Engineer: The target is the Ner winged helix-turn-helix DNA-binding domain-containing protein from Acetobacteraceae, possibly just one domain of it: MSESSNPRQPSRKLTEHEAVIIINRIKGREFQNRIAADFDVNPGRISDIKMGRLYPHLPRPPHWTWPKKTD

The starting binder is a nanobody: QVQLVESGGGLVQAGGSLRLSCAASGFTFRIEFMGWYRQAPGKQRELVAAILSDGFTYYADFVKGRFTISRGNAKNTVYLQMNSLSVEDTAVYYCATDERYPRRLSGILYWGQGTQVTVSS

Structure prediction before any mutation:
Amino acid sequence: MSESSNPRQPSRKLTEHEAVIIINRIKGREFQNRIAADFDVNPGRISDIKMGRLYPHLPRPPHWTWPKKTD
Amino acid sequence: QVQLVESGGGLVQAGGSLRLSCAASGFTFRIEFMGWYRQAPGKQRELVAAILSDGFTYYADFVKGRFTISRGNAKNTVYLQMNSLSVEDTAVYYCATDERYPRRLSGILYWGQGTQVTVSS
Repeated sequence: MSESSNPRQPSRKLTEHEAVIIINRIKGREFQNRIAADFDVNPGRISDIKMGRLYPHLPRPPHWTWPKKTD
Repeated sequence: QVQLVESGGGLVQAGGSLRLSCAASGFTFRIEFMGWYRQAPGKQRELVAAILSDGFTYYADFVKGRFTISRGNAKNTVYLQMNSLSVEDTAVYYCATDERYPRRLSGILYWGQGTQVTVSS
């Protein structure tokens, strides 16, 4: 019935399925601030997804996470 | 109106196989995410596998290579081939989709009615 959202809450919780989509969009070289706007979250949430701080079990390209070992 | 029609569930012996199908229709925008979830009694619904519009696939760790998600050729149809089933796979399996909006609105997951998978020992 009513489907009003609360637009004053830009840092909503991202779900696991959204994280799957976000990882793929970063892989496609979309800018993180654009992705954040599309998902109505702070850009820090997108960075958390990219770096594995949220949903760490999802696969990511190895060169995204903490700098590659130089050895 | 978006509709998800699931099929392929049923009763199967441990070690057996089932193939689940889900056809999506009635969407206005391109579907970005097509996924299978499952929910066993008393447990939370969990993502099993997903396929994105560009062909990227995800599988939960518990799948361990036993399941394969795939997409129909020109249709928004997704399949889940489930092999080497065990009693732990007993659950209601749900198909879910998230349309890609050309503007910034977050998609809402659309859910099918669910199809029961029961694995007997």

How does it sit?

Analyst: All structures and binding effects here are computed predictions, not laboratory measurements. Numbering runs sequentially along each chain, without an antibody scheme.

The nanobody covers a target helix bearing H17, V20, I21 and N24. F33 in CDR1 and L52 and F56 in CDR2 form a hydrophobic cluster against it. Binder D54 hydrogen-bonds to target N24, while D98 and L109 in CDR3 meet target H17. This design is the first template, meaning the best so far, from which each mutant is made and against which it is judged.

Engineer: What about S106K with L109H, both in CDR3?

Analyst: S106 grazes target R12 and E18, and L109 rests on H17. The mutant is expected to be a weaker binder. It has no reliable placement, so its contacts are unknown and neither substitution can be singled out.

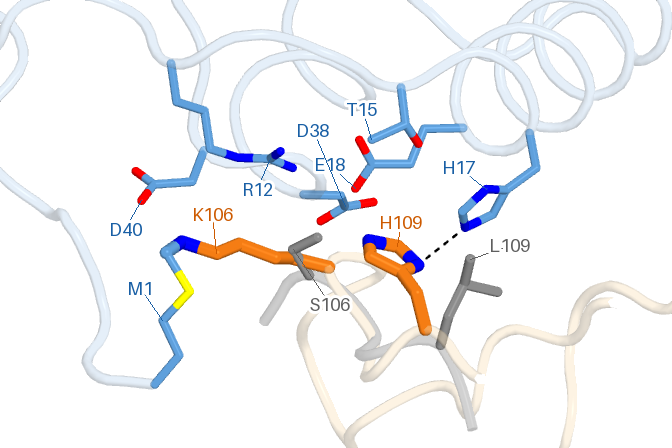
S106K and L109H near target R12, H17 and E18, with old side chains gray, new ones orange and target residues blue. Throughout, dashed lines are the polar contacts of just the one model drawn; the description keeps to bonds found in a majority of the models.

Engineer: And F33W with F56R?

Analyst: F33 lies against target H17, V20 and I21, and F56 against V20 and N24. The pair is predicted to weaken binding. W33 hydrogen-bonds to the H17 backbone but leaves V20. R56 bonds to the N24 backbone, leans on target R25 and forms a salt bridge with E30, while binder D54 loses its bond to N24. The new polar contacts may not repay the lost hydrophobic packing.

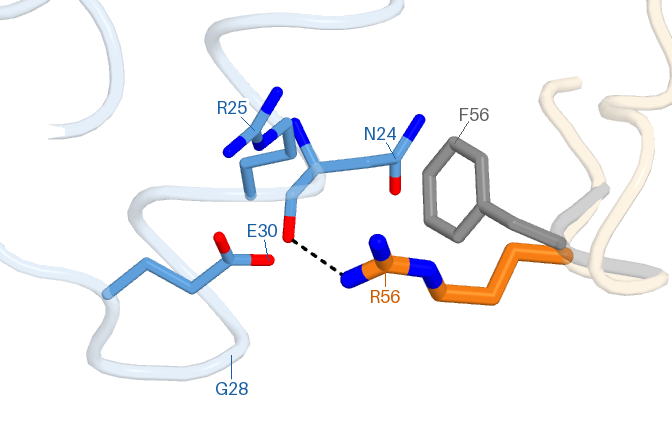
F56R with target N24, R25 and E30, the old binder laid onto the new pose.

Engineer: How does L52V with L109S fare?

Analyst: L52 touches target V20, I21 and N24, and L109 touches H17. This mutant is expected to be a much weaker binder. No trustworthy pose emerges, but both side chains shrink and may no longer reach the helix.

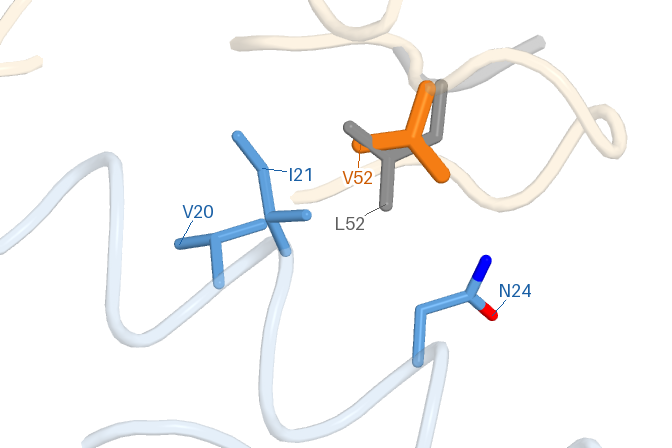
L52V with target V20, I21 and N24, the mutant laid onto the earlier design's pose.

Engineer: What does D98Y do?

Analyst: D98 hydrogen-bonds to target H17 and also contacts I21. The substitution is predicted to weaken binding. The tyrosine cannot be placed with confidence, though a bulky ring plausibly suits the histidine less than a compact carboxylate does.

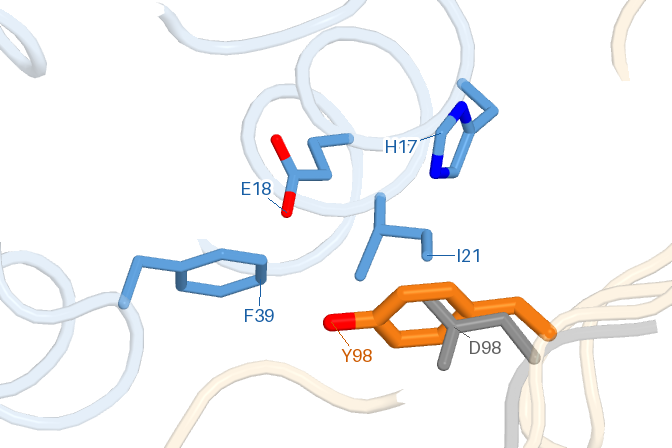
D98Y with target H17, E18, I21 and F39.

Engineer: And F33T?

Analyst: F33 spans target H17, V20 and I21. Threonine is predicted to weaken binding greatly. The pose is uncertain, but a small polar side chain probably cannot cover that largely hydrophobic patch.

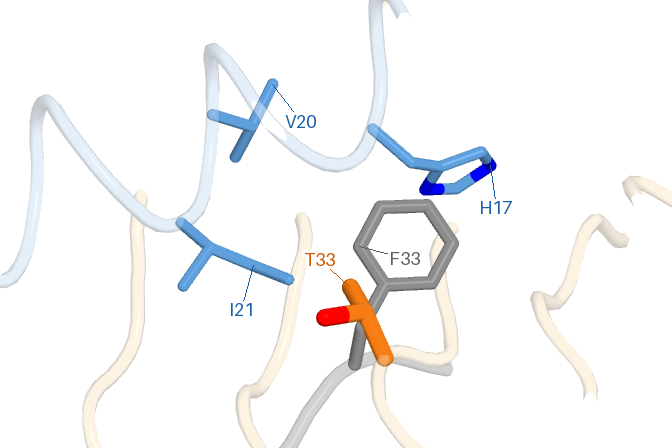
F33T with target H17, V20 and I21.

Engineer: Suppose F33L comes with F56W.

Analyst: Both phenylalanines meet target V20, with F33 also on H17 and I21, and F56 on N24. A much weaker binder is expected, with no dependable pose. Both replacements are hydrophobic, which suggests that shape matters too, although their effects cannot be separated.

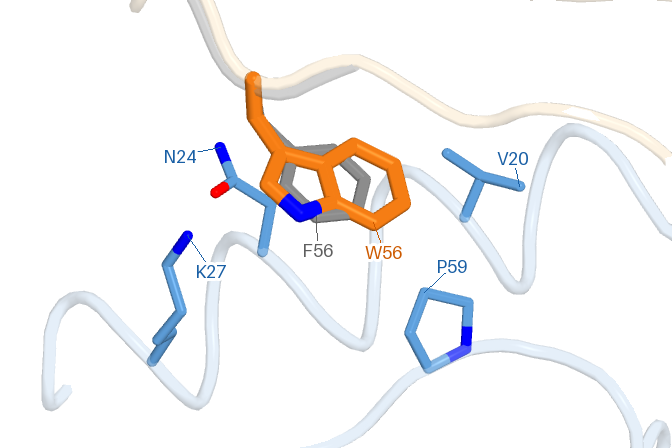
F56W with target V20, N24, K27 and P59, the mutant laid onto the earlier design's pose.

Engineer: What about F29G with R30I, in CDR1?

Analyst: Neither original residue keeps contact with the target. The pair is predicted to strengthen binding, and this mutant becomes the template. G29 and I30 also stay off the target, while binder L105 gains packing against target E18. An indirect change in loop shape is possible, but the contacts do not establish the cause or which substitution matters.

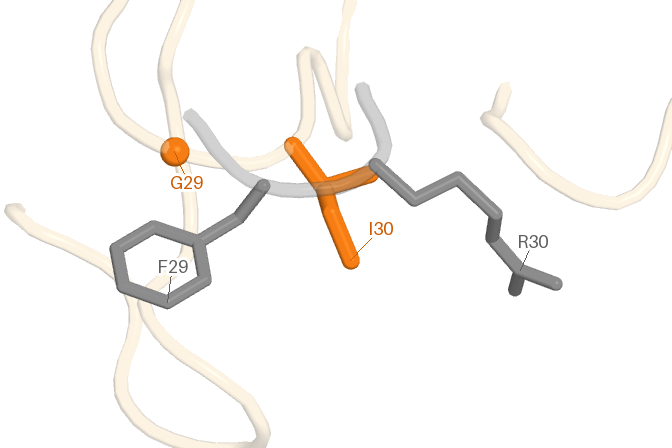
F29G and R30I, with no target residue close enough to draw.

Engineer: And F33P with R104S?

Analyst: F33 covers target H17, V20 and I21, while R104 in CDR3 only brushes D38. The mutant is expected to be a far weaker binder, and its placement is unresolved. Losing the ring is the likelier cause, given F33T, and proline may distort the backbone, but R104S could contribute.

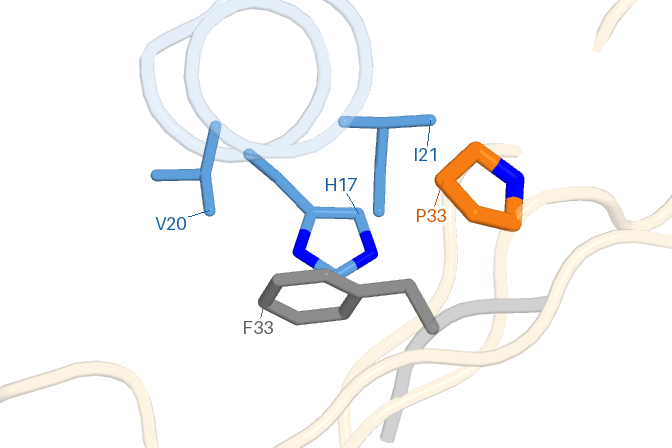
F33P with target H17, V20 and I21.

Engineer: What happens with Y58V, in CDR2?

Analyst: Y58 rests on target loop residues L58 and P59. Predicted binding is about the same, so the template stays. V58 keeps P59 and picks up target V20, as does binder F56, while binder L105 leaves target I21. These gains and losses may cancel.

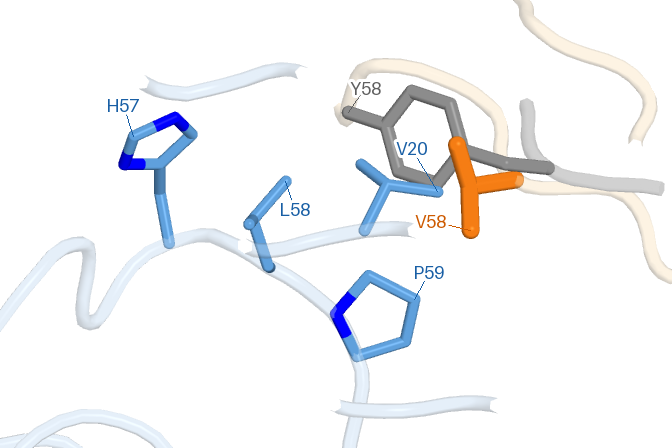
Y58V with target V20, H57, L58 and P59.

Engineer: And F56I?

Analyst: In this template, F56 lies against target N24. Isoleucine is predicted to weaken binding sharply. It still touches N24, and binder L105 loses target E18, which hardly explains so large a drop. A flat ring may fit this surface better than a branched chain.

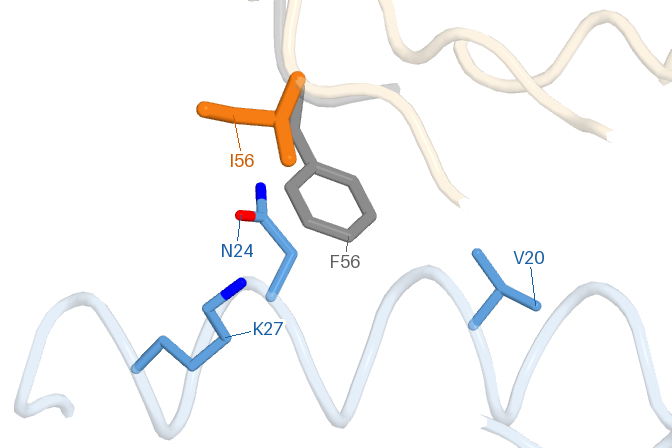
F56I with target V20, N24 and K27.

Engineer: How about F33M?

Analyst: This replaces the ring over target H17, V20 and I21. The mutant is expected to be a much weaker binder and has no convincing pose. Methionine is hydrophobic but flexible, so the patch seems to need phenylalanine's particular size and rigidity.

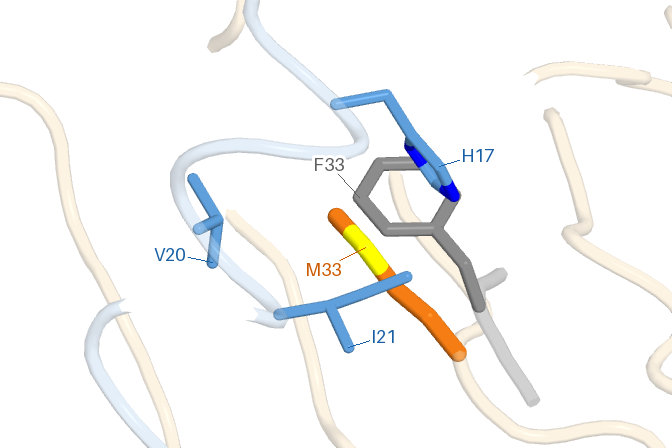
F33M with target H17, V20 and I21.

Engineer: What does L109N do?

Analyst: L109 sits against target H17. The substitution is predicted to weaken binding greatly. N109 makes no lasting target contact, suggesting that nonpolar packing on the histidine matters. That also fits the earlier mutants containing L109H and L109S.

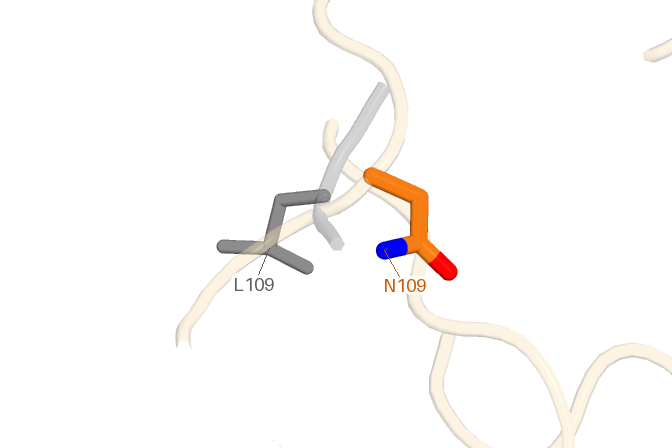
L109N, the old binder laid onto the new pose, with no target residue close enough to draw.

Engineer: And G107R, in CDR3?

Analyst: G107 lightly touches target H17 and E18. A weaker binder is expected. R107 hydrogen-bonds to the backbone of target D38 and contacts F39, but approaches the positively charged R25. Binder E32 gains a salt bridge to R25, while D98 loses H17 and L105 loses E18. Repulsion and the lost contacts probably outweigh the additions.

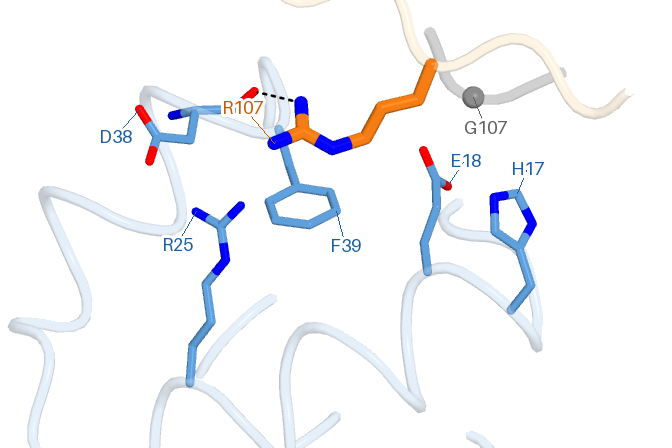
G107R with target H17, E18, R25, D38 and F39.

Engineer: What about Y58T?

Analyst: Y58 still lies on target L58 and P59. Threonine is predicted to strengthen binding and is carried into the template. T58 contacts target V20 instead, and binder L105 loses target E18. Valine also reaches V20 without a predicted benefit, so that contact alone is no explanation. Threonine's hydroxyl may better suit a partly exposed position.

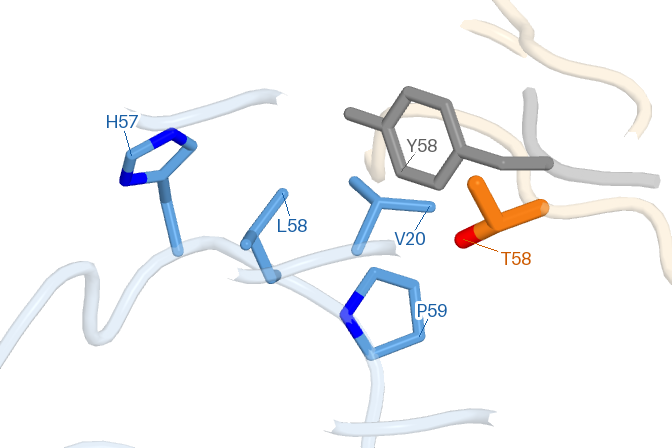
Y58T with target V20, H57, L58 and P59.

Engineer: And I108Y, in CDR3?

Analyst: I108 just skims target H17. Binding is expected to be essentially unchanged, and the template stays. Y108 is equally peripheral, which may explain the tolerance. Binder D98 loses its hydrogen bond and packing with H17, so that interaction appears dispensable here.

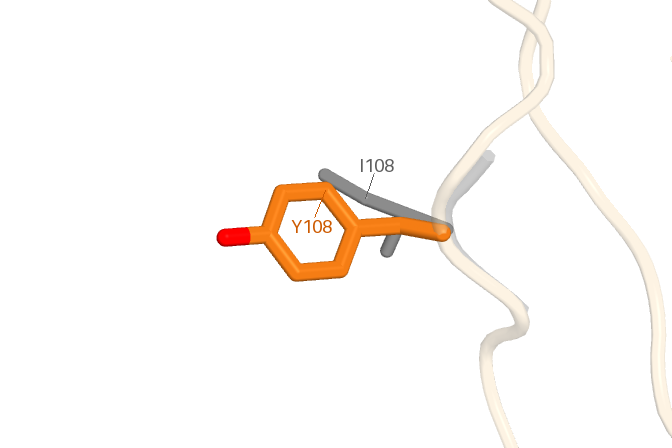
I108Y, with no target residue close enough to draw.

Engineer: What does P102G do?

Analyst: P102 is in CDR3 and has no persistent target contact. The mutant is expected to be a stronger binder and becomes the template. G102 stays off the target too, but binder R103 gains a backbone hydrogen bond with target R25, even as R100 and R103 bring positive charge near that arginine. Glycine may free the loop to settle against the target.

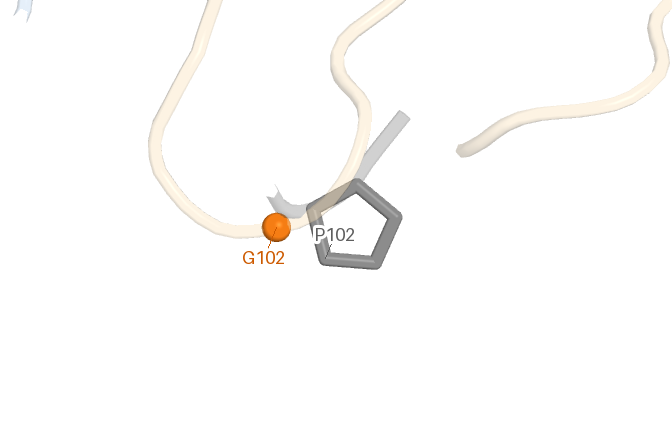
P102G, with no target residue close enough to draw.

Engineer: Which design is best overall?

Analyst: The one carrying F29G, R30I, Y58T and P102G, which is expected to be a much stronger binder than the start: QVQLVESGGGLVQAGGSLRLSCAASGFTGIIEFMGWYRQAPGKQRELVAAILSDGFTTYADFVKGRFTISRGNAKNTVYLQMNSLSVEDTAVYYCATDERYGRRLSGILYWGQGTQVTVSS

Its interface is modelled with confidence. The hydrophobic cluster remains, binder R103 forms salt bridges with target E30 and D38, and binder L105 lies against target I21 and F39.

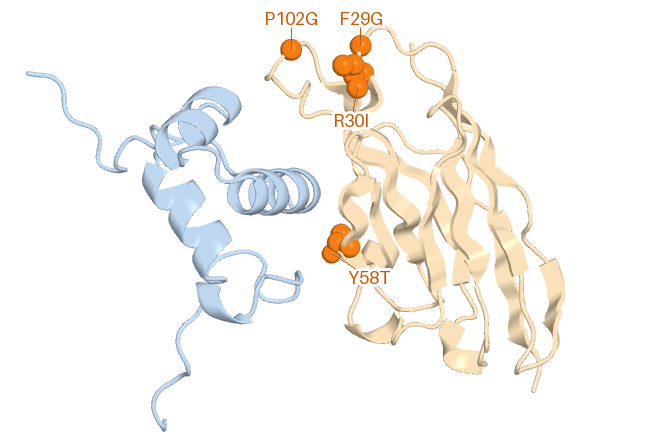
The whole final complex, with the target pale blue, the binder pale orange and side chains that differ from the start as orange spheres.

Engineer: So what does this target want from a binder?

Analyst: The predictions favor closely fitted hydrophobic cover for target H17, V20, I21 and N24. On the binder, that means phenylalanine at 33 and 56, leucine at 109 and probably leucine at 52, which changes only in a paired mutant. Binder D54 and D98 add hydrogen bonds, and R103 reaches the target's acidic residues.

Around that core, they favor threonine at 58, glycine at 102, and G29 with I30 as a pair. They argue against replacing the core phenylalanines, even with other hydrophobic residues, making 109 polar, putting a bulky ring at 98, or placing arginine at 107.